Researcher: The target is the DUF721 domain-containing protein from Anaplasma ovis.

Target sequence: MYLLAKRRGCRNIRSVVESFVLQKCEAWRLSRTEIRIMLNWRDIVGVRIAELARPDRVVFSKDNSGTLHLRVANGGHAMFIQYAIPGIIEKISVYFGFKAISSVKIQQ

Starting minibinder: QEEDEEIEELLETFLSKVLKSRKDKKKKRIFKEFKREFKQVNPDISEEEIEELIELLKALVSLIAAKLAQ

Predicted starting complex, target first:
Amino acid sequence: MYLLAKRRGCRNIRSVVESFVLQKCEAWRLSRTEIRIMLNWRDIVGVRIAELARPDRVVFSKDNSGTLHLRVANGGHAMFIQYAIPGIIEKISVYFGFKAISSVKIQQ
Amino acid sequence: QEEDEEIEELLETFLSKVLKSRKDKKKKRIFKEFKREFKQVNPDISEEEIEELIELLKALVSLIAAKLAQ
Repeated sequence: MYLLAKRRGCRNIRSVVESFVLQKCEAWRLSRTEIRIMLNWRDIVGVRIAELARPDRVVFSKDNSGTLHLRVANGGHAMFIQYAIPGIIEKISVYFGFKAISSVKIQQ
Repeated sequence: QEEDEEIEELLETFLSKVLKSRKDKKKKRIFKEFKREFKQVNPDISEEEIEELIELLKALVSLIAAKLAQ
């Protein structure tokens, strides 16, 4: 789906689900950090990391800094992702303009 | 637009069911049923895309559940 949203008959399923999620975040006054990371994951970390790992959840401390839990589909890539963690944290920080995620934990 | 409303209604029903459930086993069943129903409404959706959407919905559910526990 590389075409603009103006084409008739093209089902915009992802957009409908994303709008629903964002609407609920507003209604429940939820932190959008986890949702924004999930929605923009590929853009934040790049295609190589996004193909090897997916965000599972974010756990926030009292100071609103977060621990990102990553699910790695192939255990053989876990060490690569482990060594990539500082870069992932930096890319997320660049995206938000502040250090939204302070640590990353890998689960399989 | 009518198809968008069908999807929105499916999402609302799903969210209501999963938030009312008390047990993780029941929640897993509700997610599995939703995935099946969502695929029926959207038969051309790829497995990768549906999995991404399910993870997004899991995140939403988790955030709401945490809010309710406060």

Modeller: Every structure and binding outcome here is a computed prediction, unsupported by experiment.

Researcher: Consider L11Y with I64L. Do these binder changes raise, lower or preserve binding?

Modeller: They lower predicted binding sharply. In the starting design, Leu11 on the first helix rests against target Val17 and Phe20, while Ile64 on the third meets target Trp28. The variant cannot be placed reliably. Tyrosine may be too bulky or polar for that patch, but either change could be responsible. The starting design remains the incumbent, the best so far.

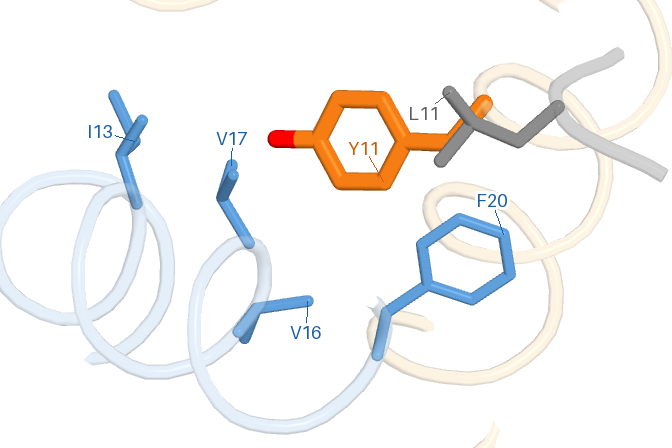
L11Y beside target Val17 and Phe20, with the old side chain gray, the new one orange and target residues blue. Throughout, dashed lines are the polar contacts of just the one model drawn; the description keeps to bonds found in a majority of the models.

Researcher: Would swapping the incumbent for the N42K and E52L variant improve our hit?

Modeller: No, a large predicted setback, with no dependable bound structure. The binder's loop residue Asn42 originally touches target Ile13, and its Glu52 forms a salt bridge with target Arg14. Leucine cannot supply that charge, which may contribute.

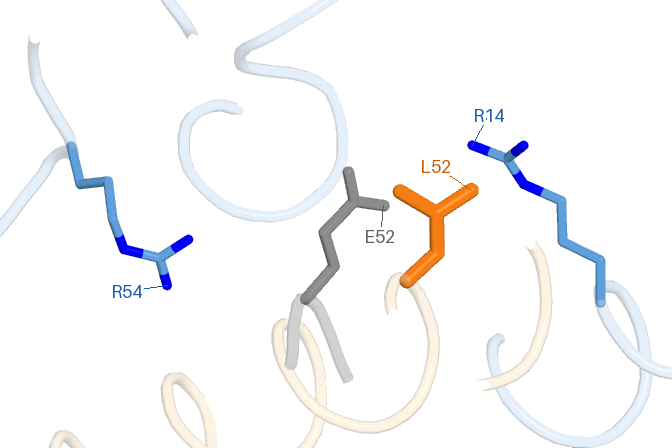
E52L with target Arg14 and Arg54.

Researcher: Imagine a version differing only by L56R and I64W. How would its affinity compare?

Modeller: Its expected affinity is far lower, and its placement is uncertain. Binder Leu56 sits among target Val21, Ile35 and Leu39, a greasy patch that probably accommodates charge poorly. Tryptophan at binder position 64 might also crowd target Trp28.

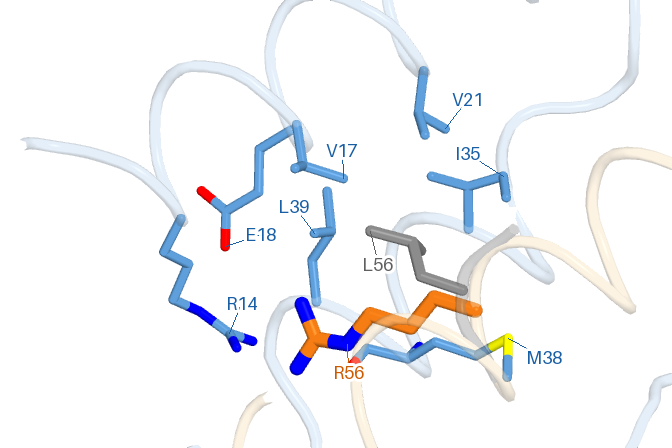
L56R laid onto the earlier pose, with target Val21, Ile35 and Leu39.

Researcher: Do L11K and L56E make the association less stable?

Modeller: Yes, much less stable in the prediction, and no convincing arrangement emerges. Both binder leucines cover hydrophobic target residues. Burying a charge of either sign means stripping away its water, a plausible cost here.

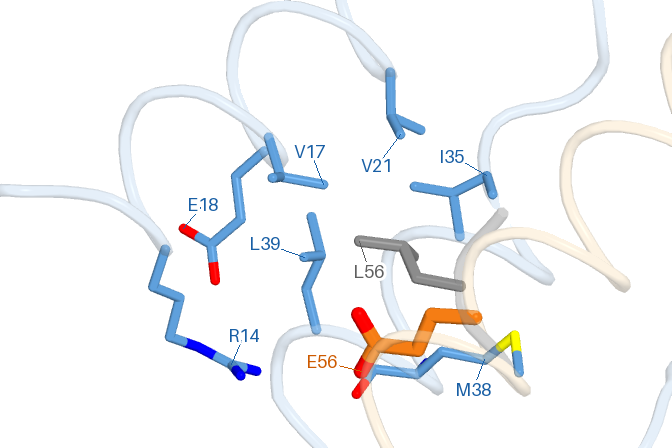
L56E superimposed on the earlier pose, with target Val21, Ile35 and Leu39.

Researcher: Briefly: I7D with L68Y, and binding?

Modeller: They impair predicted binding. Binder Ile7 lies against target Val16, and binder Leu68 against target Trp28. Afterwards the binder shifts: its Asp7 only grazes target Arg8 and Val16, and its Tyr68 hardly reaches Trp28. Thinner hydrophobic contact at both sites may explain the decline.

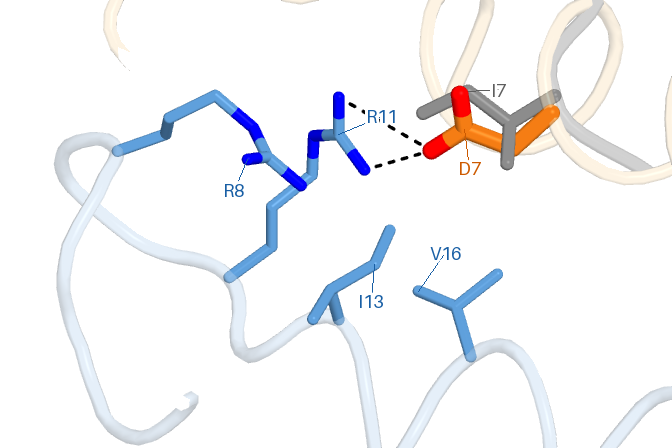
I7D near target Arg8 and Val16, with the old binder laid onto the new pose.

Researcher: Does binding survive Q1S and L56V intact?

Modeller: Yes, and it is predicted to improve, so this becomes the incumbent. Binder position 1 has no lasting contact either way. The smaller Val56 keeps only target Leu39 among leucine's partners, but the binder repositions. Its Glu48 and Glu52 gain salt bridges to target Arg42, and its Lys67 gains a backbone hydrogen bond to target Arg29. A compact hydrophobic side chain may permit this seating, though the step does not separate the changes.

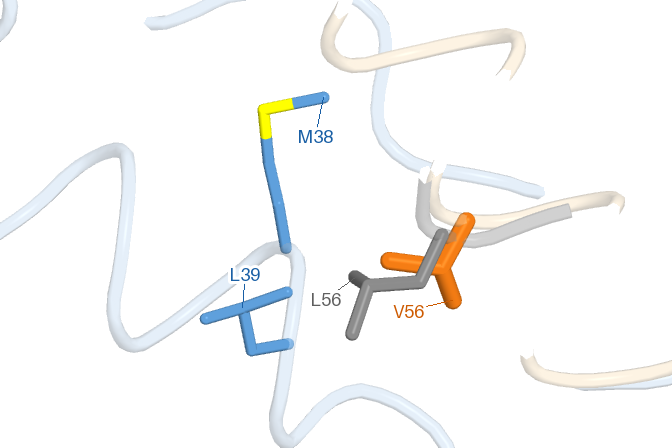
L56V near target Met38 and Leu39, with the old binder laid onto the new pose.

Researcher: Consider E48R with E52L. Is binding raised, lowered or preserved?

Modeller: Lowered, according to the prediction. Both binder glutamates lose their salt bridges to target Arg42. The new Arg48 pairs with target Glu51 but brings positive charge near Arg42, which binder Leu52 merely brushes. The hydrogen bond to target Arg29 also goes, and added packing elsewhere apparently cannot compensate.

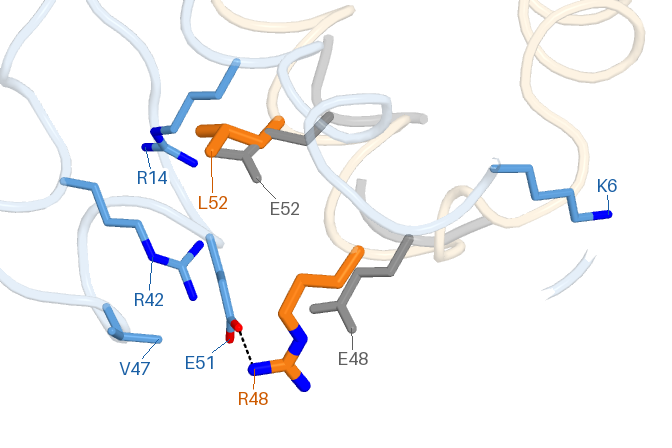
E48R and E52L with target Arg42 and Glu51.

Researcher: Would replacing the incumbent with the D44Y and L60V variant be an improvement?

Modeller: No, a major computed setback. Binder position 44 gives up only a faint contact with target Arg8. Binder Leu60 presses against target Val21, whereas valine just skims target Leu39, and the hydrogen bond to target Arg29 disappears. Valine's shape may fill this site poorly.

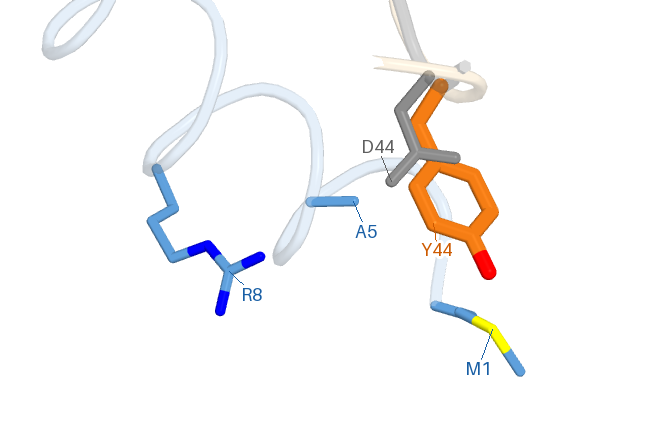
D44Y with target Met1, Ala5 and Arg8.

Researcher: Suppose only D44S and I64W distinguish a variant from the incumbent. How does affinity compare?

Modeller: Predicted affinity is much lower, with no trustworthy pose. Binder Asp44 is peripheral, but Ile64 nestles against target Trp28 and Leu30. Tryptophan has now fared badly there alongside different changes, suggesting it is too large, without proving so.

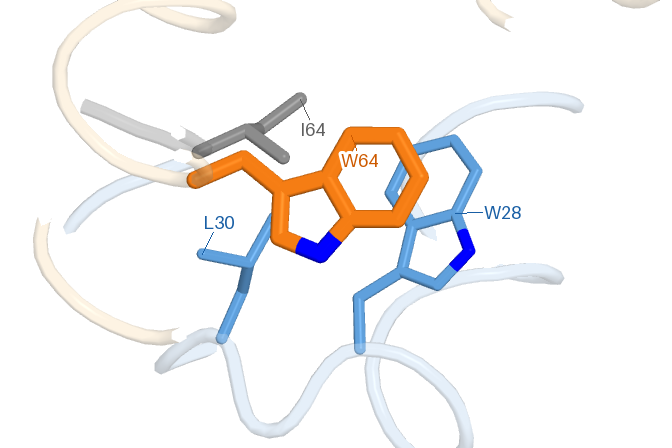
I64W beside target Trp28 and Leu30.

Researcher: Do E12F and E49W destabilize the association?

Modeller: Yes, the modelled association is far less stable, and its geometry is unresolved. Binder Glu12 lies along target Phe20 and pairs with target Lys24; phenylalanine cannot retain that salt bridge. Binder Glu49 has no consistent contact in the incumbent, though a bulky replacement could still interfere.

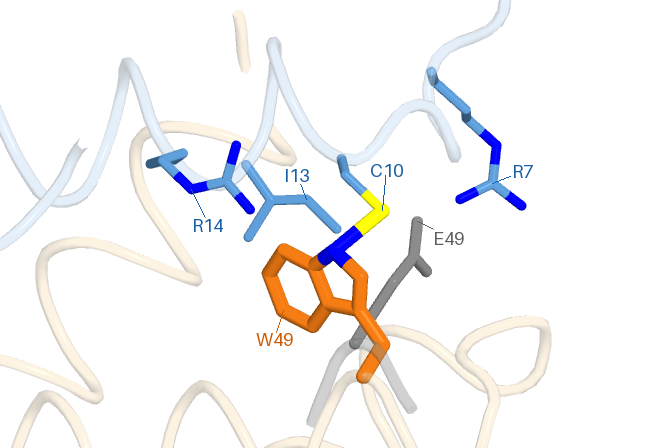
E49W with target Arg7, Cys10, Ile13 and Arg14.

Researcher: In short: E8D plus E12K, and binding?

Modeller: They severely impair predicted binding, leaving no reliable complex to inspect. Both binder glutamates touch target Phe20. Aspartate shortens the reach at position 8, while lysine at 12 would probably repel target Lys24.

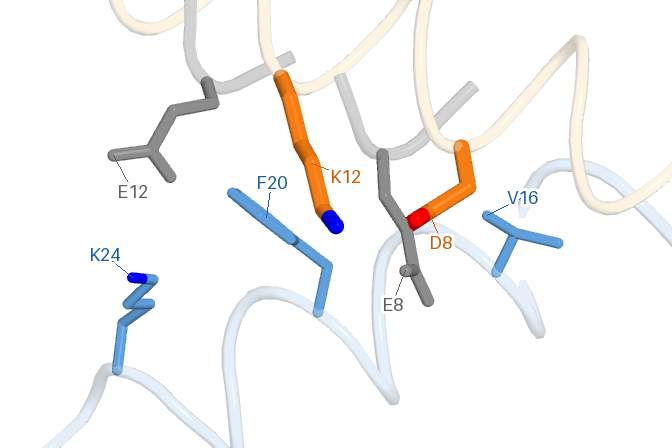
E8D and E12K with target Val16, Phe20 and Lys24.

Researcher: Does binding come through D4E and L19Y intact?

Modeller: No, it is predicted to weaken greatly. Binder position 4 still meets target Val16, and position 19 loses only a glancing touch on target Trp28. Farther away, binder Asn42 leaves target Ile13 and binder Glu52 loses target Arg42. The local contacts do not explain so large a drop.

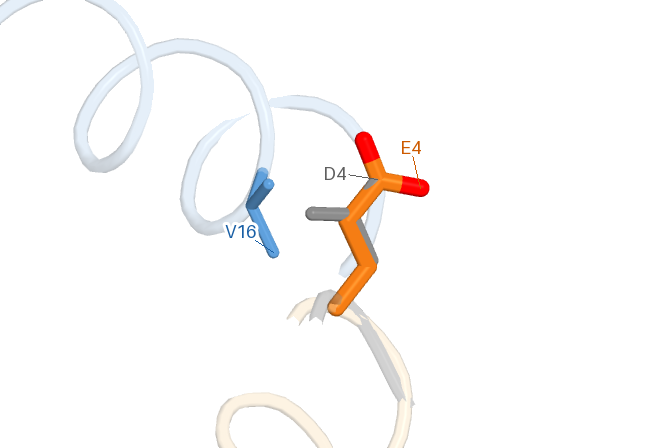
D4E beside target Val16.

Researcher: Take L11I with L60I. Do they raise, lower or preserve binding?

Modeller: They lower computed binding substantially. Binder Ile11 retains target Val17 and Phe20, while position 60 trades target Val21 for Leu39. Binder Glu55 gains contact with target Arg54, but binder Glu48 loses its bridge to target Arg42. Isoleucine branches closer to the backbone than leucine, so shape may matter even at equal size.

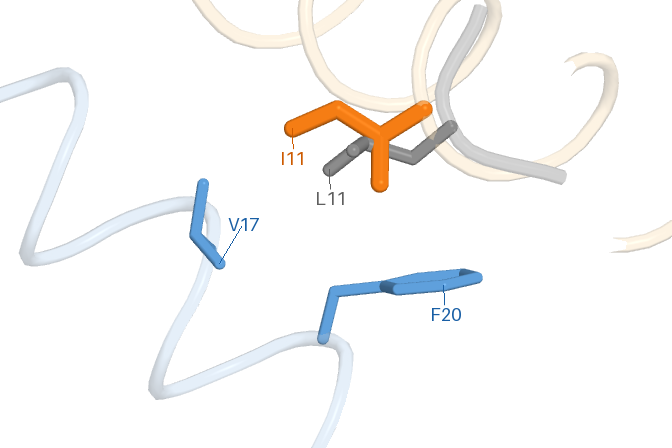
L11I against target Val17 and Phe20.

Researcher: Would the E12N and K32E variant make a better hit than the incumbent?

Modeller: No, the prediction is a steep setback. Binder position 32 makes no sustained contact before or after. The shorter, neutral Asn12 scarcely reaches target Phe20 and Lys24. The binder moves, rearranging its packing and losing the bridge from its Glu52 to target Arg42. This again suggests that position 12 needs glutamate's length and charge.

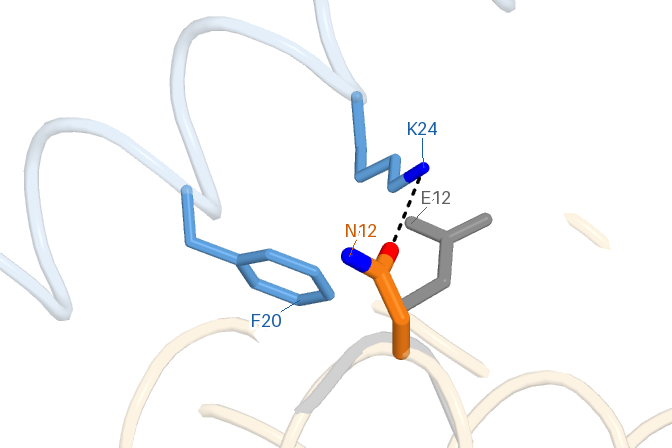
E12N with target Phe20 and Lys24.

Researcher: Picture the incumbent with just V41T and L60F. How would affinity compare?

Modeller: Expected affinity is lower. Binder position 41 stays off the interface. Phe60 keeps target Val21 and adds Leu30, Ile35, Met38 and Leu39, but the pose changes, separating binder Asn42 from target Ile13 and breaking binder Glu48's bridge to target Arg42. The ring may gain local packing at the expense of overall fit.

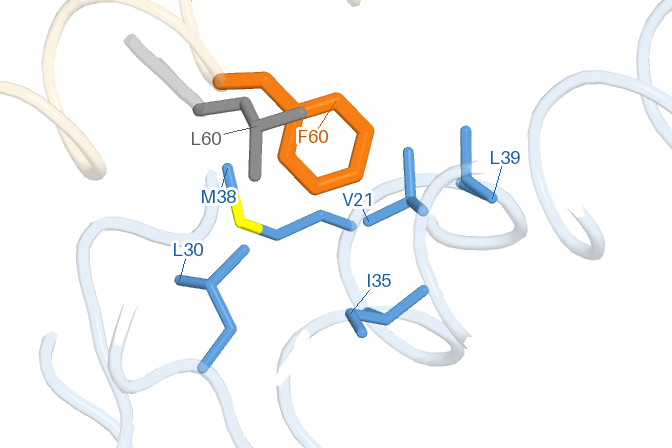
L60F among target Val21, Leu30, Ile35, Met38 and Leu39.

Researcher: Do L15F and A66R make the association less stable?

Modeller: No, it is predicted to become far more stable, and this variant is the new incumbent. Binder Phe15 touches target Phe20 and Trp28, as leucine does, but its ring may suit those aromatic neighbours better. Where binder Ala66 has no regular partner, arginine forms a salt bridge with target Asp56, despite the target's positive Arg57 and Arg71 nearby. Either change, or both, could supply the gain.

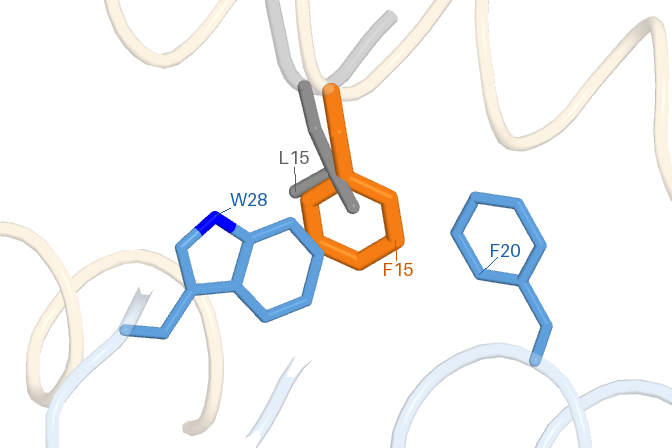
L15F with target Phe20 and Trp28.

Researcher: Briefly: K25G with A59V, and binding?

Modeller: They strongly impair modelled binding. Binder Ala59 lightly touches target Met38, while valine packs against both Met38 and Leu39. The binder shifts and gains other contacts, but its Phe15 and Leu19 lose target Trp28, and its Leu63 loses Met38. Valine may act as a wedge. Glycine at binder position 25, away from the interface, could also loosen the second helix.

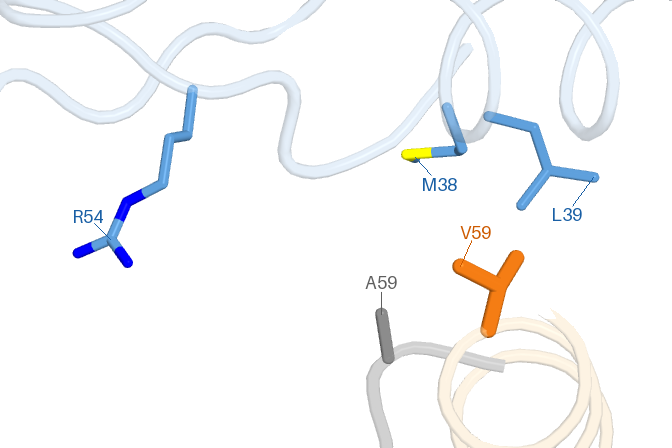
A59V with target Met38, Leu39 and Arg54.

Researcher: Which design comes out best overall?

Modeller: The one carrying Q1S, L15F, L56V and A66R. It has a confidently modelled interface and is predicted to bind far better than the start.

Final sequence: SEEDEEIEELLETFFSKVLKSRKDKKKKRIFKEFKREFKQVNPDISEEEIEELIEVLKALVSLIARKLAQ

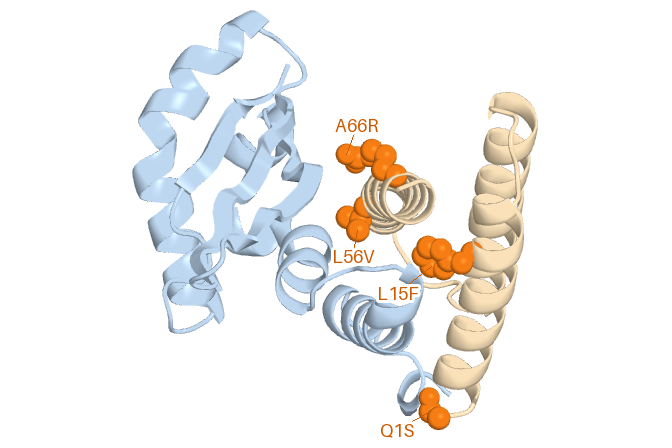
The final complex, with the target pale blue, the binder pale orange and side chains that differ from the start as orange spheres.

Researcher: What does this target want from a binder?

Modeller: The predictions favor a closely fitted hydrophobic face. On the binder's first helix, Ile7 and Leu11 cover target Val16, Val17 and Phe20, while aromatic Phe15 meets target Phe20 and Trp28. Binder Phe38, Asn42 and Ile45 gather around target Ile13. On the third helix, compact Val56 joins Leu60, Leu63 and Ile64 across target Leu39, Met38, Leu30 and Trp28, with a small alanine retained at binder position 59.

Around that face, they favor complementary charges: binder Glu12 for target Lys24, binder Glu48 and Glu52 for target Arg42, binder Arg66 for target Asp56, and binder Lys67 for target Glu34, plus backbone hydrogen bonds to target Arg29.

Because the changes come in pairs, rules for single binder positions remain inferences. Still, the predictions argue against charge at 7, 11 or 56, removing the glutamates at 12, 48 or 52, extra bulk at 59 or 64, and even conservative replacements for the leucines at 11 and 60.